Biochemist: The target is an AsnC family transcriptional regulator.

Target sequence: MDELDRRILDILRRDARTPNTEIAAEVGTSEGTVRNRVERLVEEGVIERFTIATRTGNLKAMVEVTVAVDVDTNDVSDLMAEWEDVDFVWQVSGEEDIVLVIDAADTRAVNDLITRAREHEDVKSTKTRLILDERIG

Starting minibinder: SGPVVNVVEKMAQAAKNGKFTVEIPPNEYDAFMAEIESYSDSHRKRVKKRFGDLLFFIRNSPPGVDVFGSKEYKDLIALVESYQ

The two are predicted to dock like this:
Amino acid sequence: MDELDRRILDILRRDARTPNTEIAAEVGTSEGTVRNRVERLVEEGVIERFTIATRTGNLKAMVEVTVAVDVDTNDVSDLMAEWEDVDFVWQVSGEEDIVLVIDAADTRAVNDLITRAREHEDVKSTKTRLILDERIG
Amino acid sequence: SGPVVNVVEKMAQAAKNGKFTVEIPPNEYDAFMAEIESYSDSHRKRVKKRFGDLLFFIRNSPPGVDVFGSKEYKDLIALVESYQ
């Protein structure tokens, strides 16, 4: 990934709907070059997906997970990332090992995920925080 | 009052204190879900809607908003407490 790619990503991070012509003008290249770079970044998985940030009434929760001794945190993280309604799985430093961010319209779905995480054999403990509010920068 | 009211009160207090999250202990969360699961399908749907309205209100209000005084809080509490 070169400097041009980084500048394109910075613009798209700010506004993913920025037209290629506008990106090209900002970074000093052709629209065709921007198009090709964005296509390659998607194909290579540097851009994993285009998504939205919302302020709905969905139930959101943060589940902080401590993994059992002798368990590879990567294996637990990979498993949890496959669970439906999990937005993010973060491996973190500190006393907890993993943070799950859950966003679902259905309280039962949130409960099932929290219970599944808490009762998993490779999980030593969990701490659940309901997300009341957030700010998106 | 019941487990659902307990969780909603904790949410309202945390929001009034300007906090973005509220920790729910496992036993309180289990009691909350047990009450939700005890509802008829129609009551659960109505409670779900009011719960979403409350979260939407909090998320679109300034930090430290007095959630206890809001229509959304009062409507949700009244709905939960009025069913037999």

Structural biologist: All structures here are predicted, and every binding outcome is computed from them, not measured.

Biochemist: What does I36S/E37W/L55M do to the binder?

Structural biologist: Predicted affinity falls. In helix 2, I36 grazes target T107 and E37 forms a salt bridge with target R108; in helix 3, L55 rests against target G57 and L59. The variant cannot be placed reliably, so disruption of these contacts is only a possible cause.

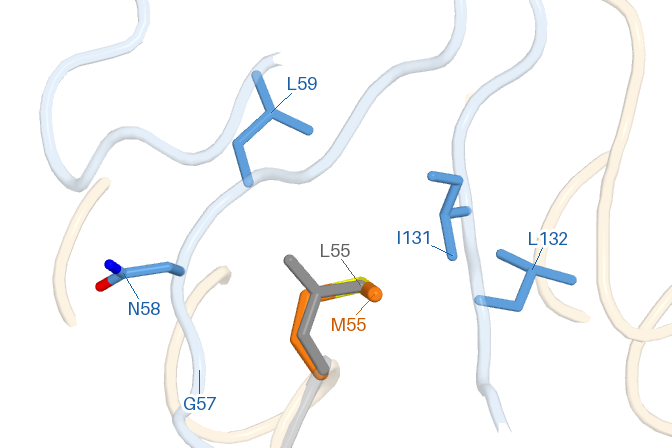
L55M near target G57 and L59, with the old side chain gray, the new one orange and target residues blue. Here and below, any dashes link polar atoms that lie close in one sampled model; the description keeps to bonds found in a majority of the models.

Biochemist: And I58N, in helix 3?

Structural biologist: It is predicted to be tolerated. Isoleucine lies against target L132, whereas asparagine hydrogen-bonds to that residue's backbone, perhaps an even trade. The starting design remains the baseline.

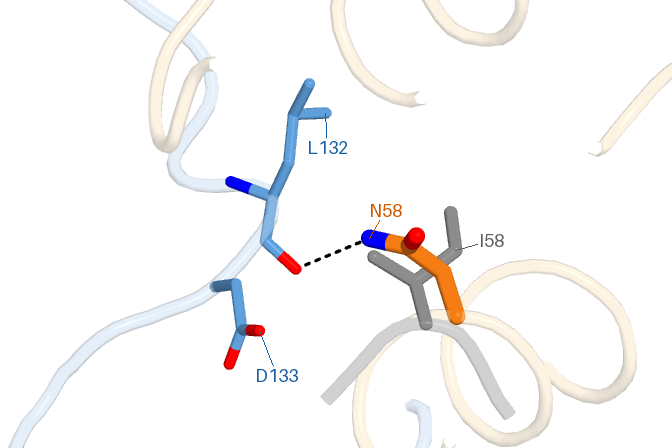
I58N beside target L132 and D133.

Biochemist: What about F20K/T21Q/I36L?

Structural biologist: This is expected to be a weaker binder. Loop residue F20 pairs its backbone with target L132 and D133, while strand residue T21 touches target R129 and I131. With no dependable model of the new complex, I cannot apportion blame.

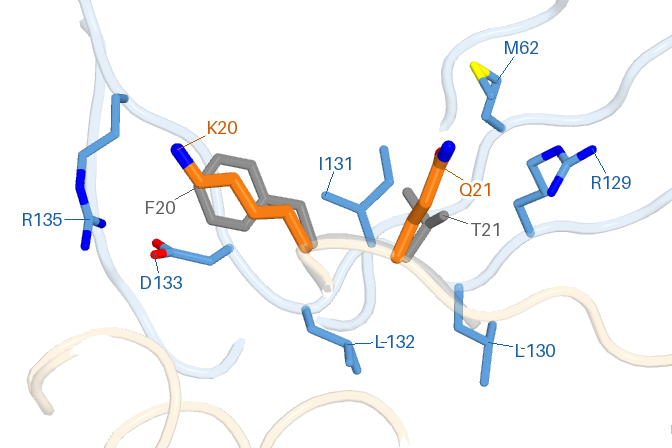
F20K/T21Q near target R129, I131, L132 and D133.

Biochemist: How does I36F/E37R/L55S fare?

Structural biologist: Predicted affinity falls sharply. Arginine would put a positive charge near target R108, and serine would remove leucine's nonpolar bulk beside target L59. Both explanations are tentative, since the variant's placement is uncertain.

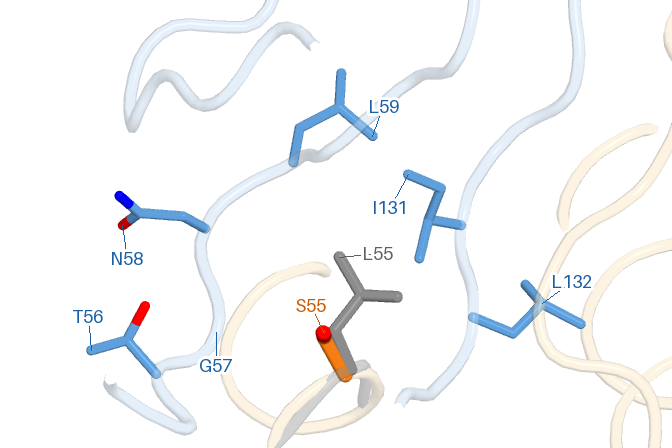
L55S, overlaid on the earlier design's pose, near target G57 and L59.

Biochemist: What happens with M33F, in helix 2?

Structural biologist: The modelled interface improves. Methionine contacts target N111; phenylalanine keeps that contact and reaches target T107, although binder Y29 stops leaning on target N111. The rigid ring probably covers this helical surface better. M33F joins the baseline.

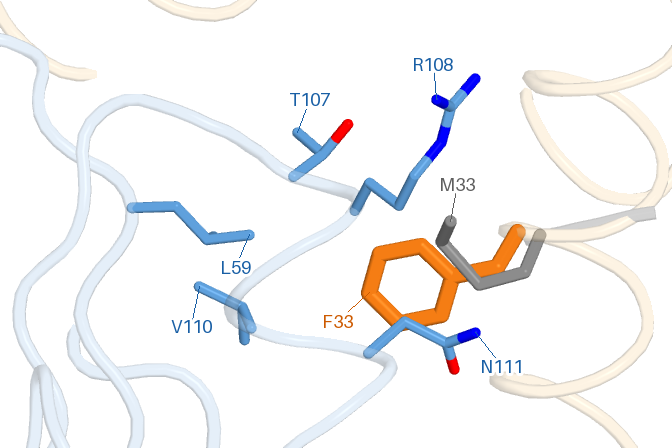
M33F beside target T107 and N111.

Biochemist: And F20S on that baseline?

Structural biologist: Predicted affinity holds steady, so the edit is set aside. Contacts with target E134 and R135 go, but the backbone hydrogen bonds to target L132 and D133 survive. The main chain seems to matter more here than the ring.

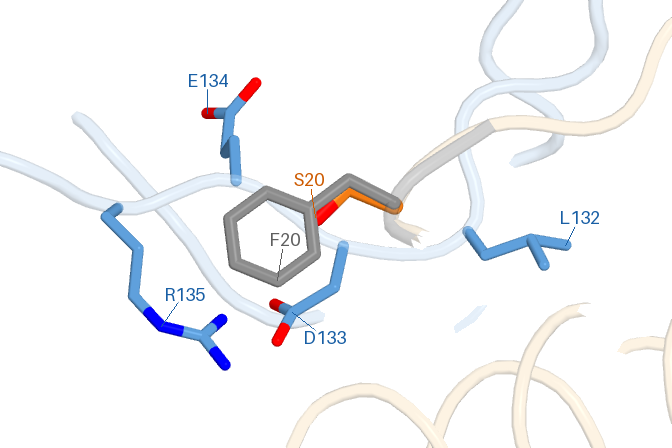
F20S alongside target L132 through R135.

Biochemist: What about F56Y, in helix 3?

Structural biologist: The modelled interface is no better or worse. Either ring sits against target T56, and the added hydroxyl finds no evident partner. F56 stays.

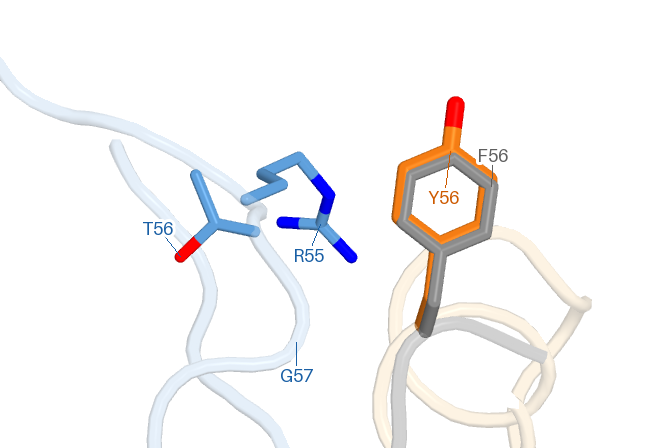
F56Y near target T56.

Biochemist: What does the step M11Y/D30E/K48S bring?

Structural biologist: It is predicted to be severely damaging. In helix 1, Y11 retains target L132 but loses target L130. D30's salt bridge to target R118 disappears despite the conserved charge, and K48's bridge to target D106 gives way to a hydrogen bond with target T107. Binder T21 and E23 also shed contacts. Added packing from binder F33 and R44 apparently cannot compensate, though no single cause is isolated.

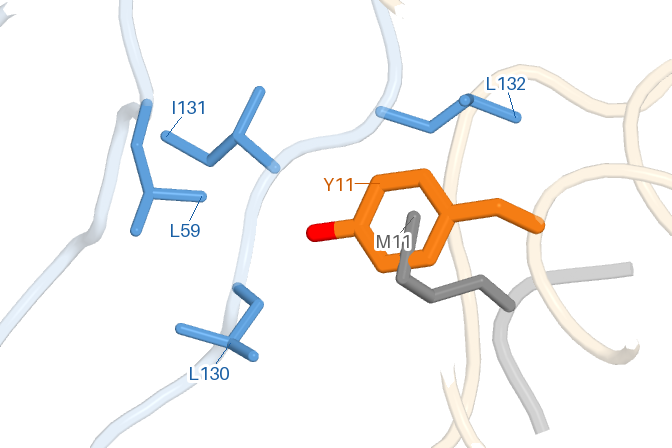
M11Y near target L130 and L132.

Biochemist: And R59F, in helix 3?

Structural biologist: The variant is predicted to bind far more weakly. Arginine hydrogen-bonds to the backbone of target T56, N58, I131 and L132, linking two stretches of chain. No trustworthy arrangement emerges with phenylalanine, plausibly because its side chain cannot supply those bonds.

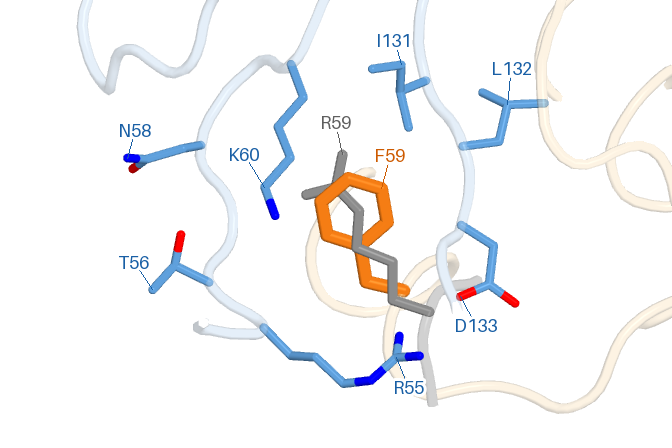
R59F among target T56, N58, I131 and L132.

Biochemist: How about E23K, on the strand?

Structural biologist: The modelled interface deteriorates. Glutamate forms a salt bridge with target R129. Lysine still touches that arginine but brings its positive charge close to target K127, which suggests repulsion.

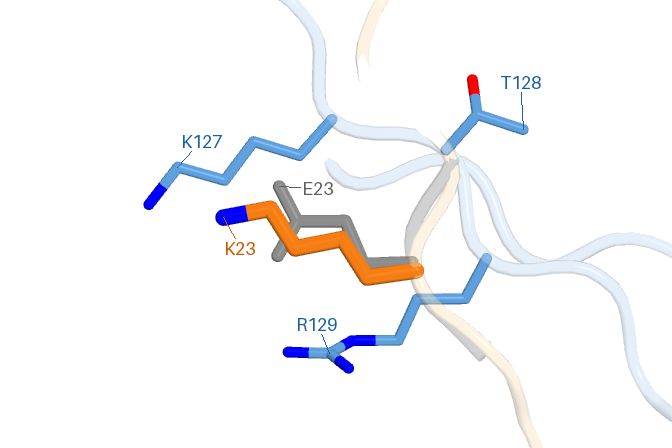
E23K beside target K127 and R129.

Biochemist: And T21W, on the same strand?

Structural biologist: Predicted affinity drops. Threonine touches target R129 and I131, whereas tryptophan keeps only the former, and binder M11 loses target L130. The indole may be too bulky to settle there.

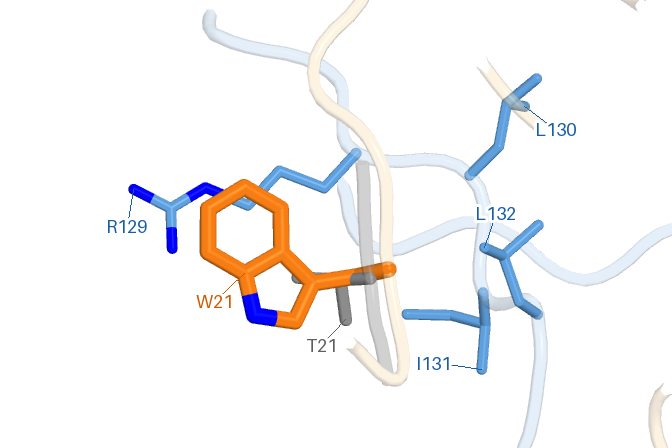
T21W near target R129 and I131.

Biochemist: What does I24M do, just past the strand?

Structural biologist: It is predicted to be tolerated, without benefit. Both residues hold the backbone pairing with target T128 and lie against target L130, so either nonpolar chain seems adequate. The baseline still carries only M33F.

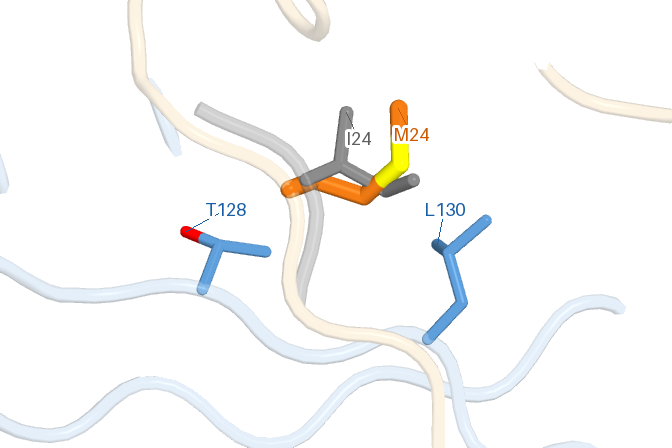
I24M beside target T128 and L130.

Biochemist: What about F20S/P26E/K48N?

Structural biologist: Predicted affinity rises, and all three enter the baseline. S20 preserves the backbone pairing. In helix 2, E26 forms a salt bridge with target R118, which proline only skims. In helix 3, N48 exchanges the bridge to target D106 for packing there and hydrogen bonds to target T107's side chain and backbone. Binder F32 and F33 also gain target T107 and V110, respectively. Since F20S alone is neutral, the benefit probably involves one or both of the others.

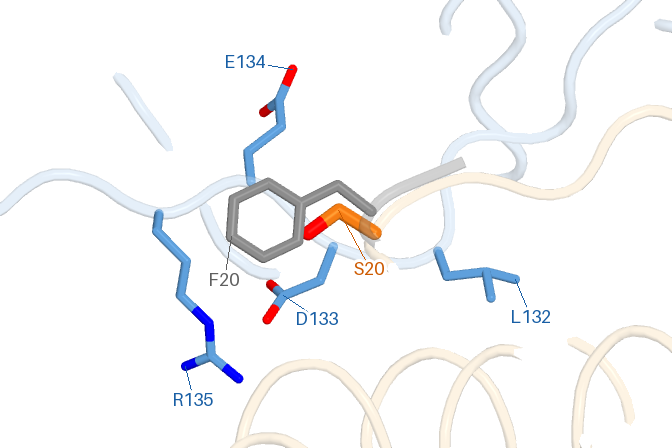
F20S near target L132 and D133.

Biochemist: And E23H?

Structural biologist: Predicted affinity is essentially unchanged, and E23 stays. Histidine keeps the contact with target K127 but lacks the salt bridge to target R129. That bridge looks dispensable, so lysine's earlier penalty more likely reflects its positive charge.

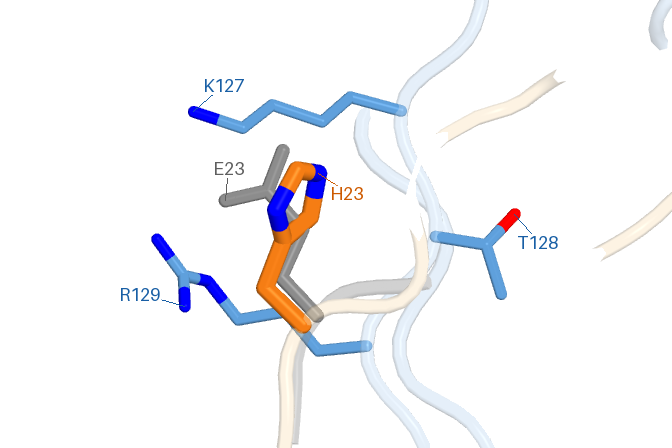
E23H beside target K127 and R129.

Biochemist: How does the neighbouring V22M fare?

Structural biologist: The modelled interface is about as good. Methionine retains valine's backbone pairing with target L130 and its nonpolar contacts with target L130 and L132. Binder E23 loses its salt bridge, again without apparent cost. The baseline keeps valine.

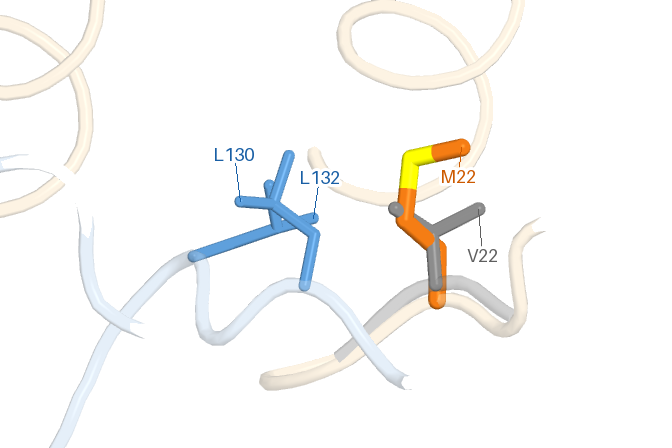
V22M near target L130 and L132.

Biochemist: What happens with A15G/F33L/P62I?

Structural biologist: The modelled interface deteriorates badly. L33 keeps target N111 but loses target T107 and V110, and binder I58 parts from target L132. Position 15 only brushes the target either way, and loop position 62 makes no lasting contact. Losing the ring is a plausible cause, but glycine might also loosen helix 1.

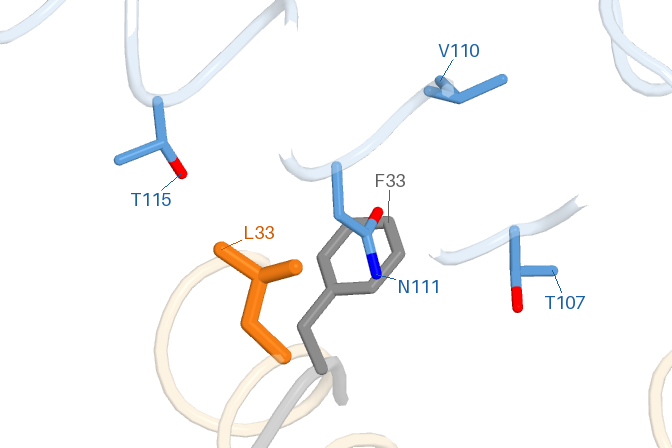
F33L near target T107, V110 and N111.

Biochemist: And Y29L, in helix 2?

Structural biologist: It is predicted to bind more tightly and becomes the baseline. Leucine keeps tyrosine's contact with target T128 and gives up target I114, which binder F33 now reaches. Binder I36 settles against target T107, and E26 hydrogen-bonds to target T126. The smaller side chain may let the whole helix seat better.

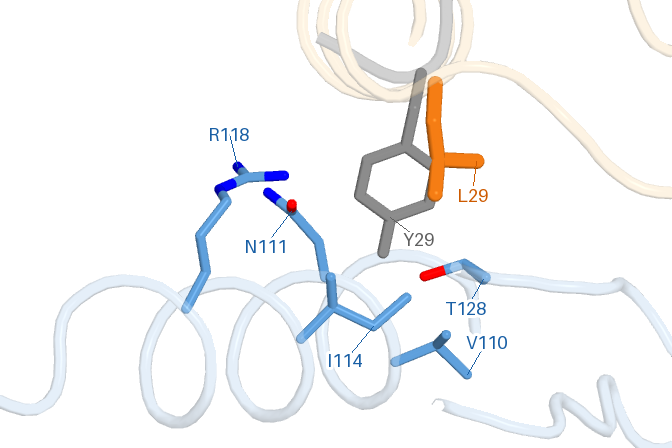
Y29L near target I114 and T128.

Biochemist: What does the step E26K/E37G/F56D do?

Structural biologist: It is predicted to be damaging. K26 faces target R118 with a like charge instead of a salt bridge, G37 abandons the bridge to target R108, and D56 scarcely reaches target T56, where the ring sat. Any of these could contribute.

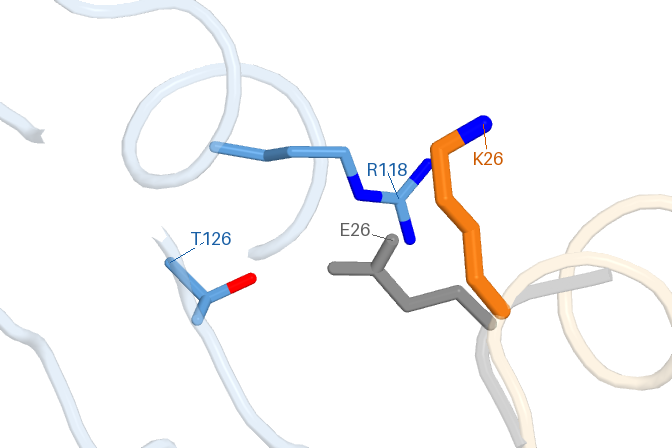
E26K near target R118 and T126.

Biochemist: And I36Q/E37I/R59L?

Structural biologist: A weaker binder is expected. Q36 replaces packing against target T107 with a hydrogen bond, while binder N48 loses one there. I37 cannot form the salt bridge to target R108. L59 retains its backbone bond to target R55 but loses arginine's other hydrogen bonds, a likely contributor given R59F.

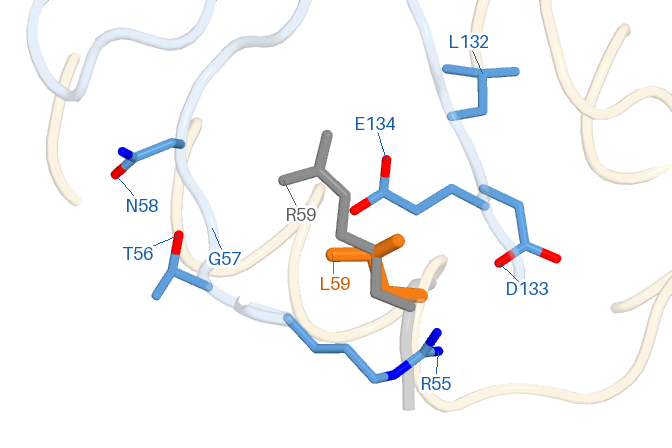
R59L among target R55, T56, N58 and L132.

Biochemist: Which design comes out best overall?

Structural biologist: The one carrying F20S/P26E/Y29L/M33F/K48N. It has a confidently modelled interface and is predicted to bind far more tightly than the start.

Its sequence: SGPVVNVVEKMAQAAKNGKSTVEIPENELDAFFAEIESYSDSHRKRVNKRFGDLLFFIRNSPPGVDVFGSKEYKDLIALVESYQ

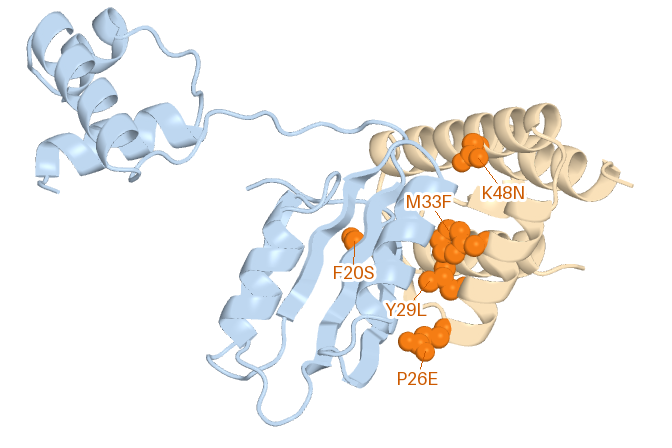
The whole final complex, with the target pale blue, the binder pale orange and side chains that differ from the start as orange spheres.

Biochemist: So what does this target want from a binder?

Structural biologist: The predictions favor backbone pairing from binder positions 20, 22 and 24 to target T128, L130, L132 and D133. Serine suffices at 20, valine or methionine suits 22, and isoleucine or methionine suits 24. Nonpolar M11 and L55 help cover target L132, while arginine at 59 ties neighbouring stretches of target backbone together.

Against the target helix from T107 to I114, they favor phenylalanine at 33, with leucine rather than tyrosine at 29. With less certainty, because the edits come in groups, they favor acidic residues at 26, 30 and 37 facing target R118 and R108, and asparagine at 48 beside target T107.

They argue against a hydrophobic replacement at binder position 59, tryptophan at 21, and positive charges at 23, 26 or 37, where the target is already basic.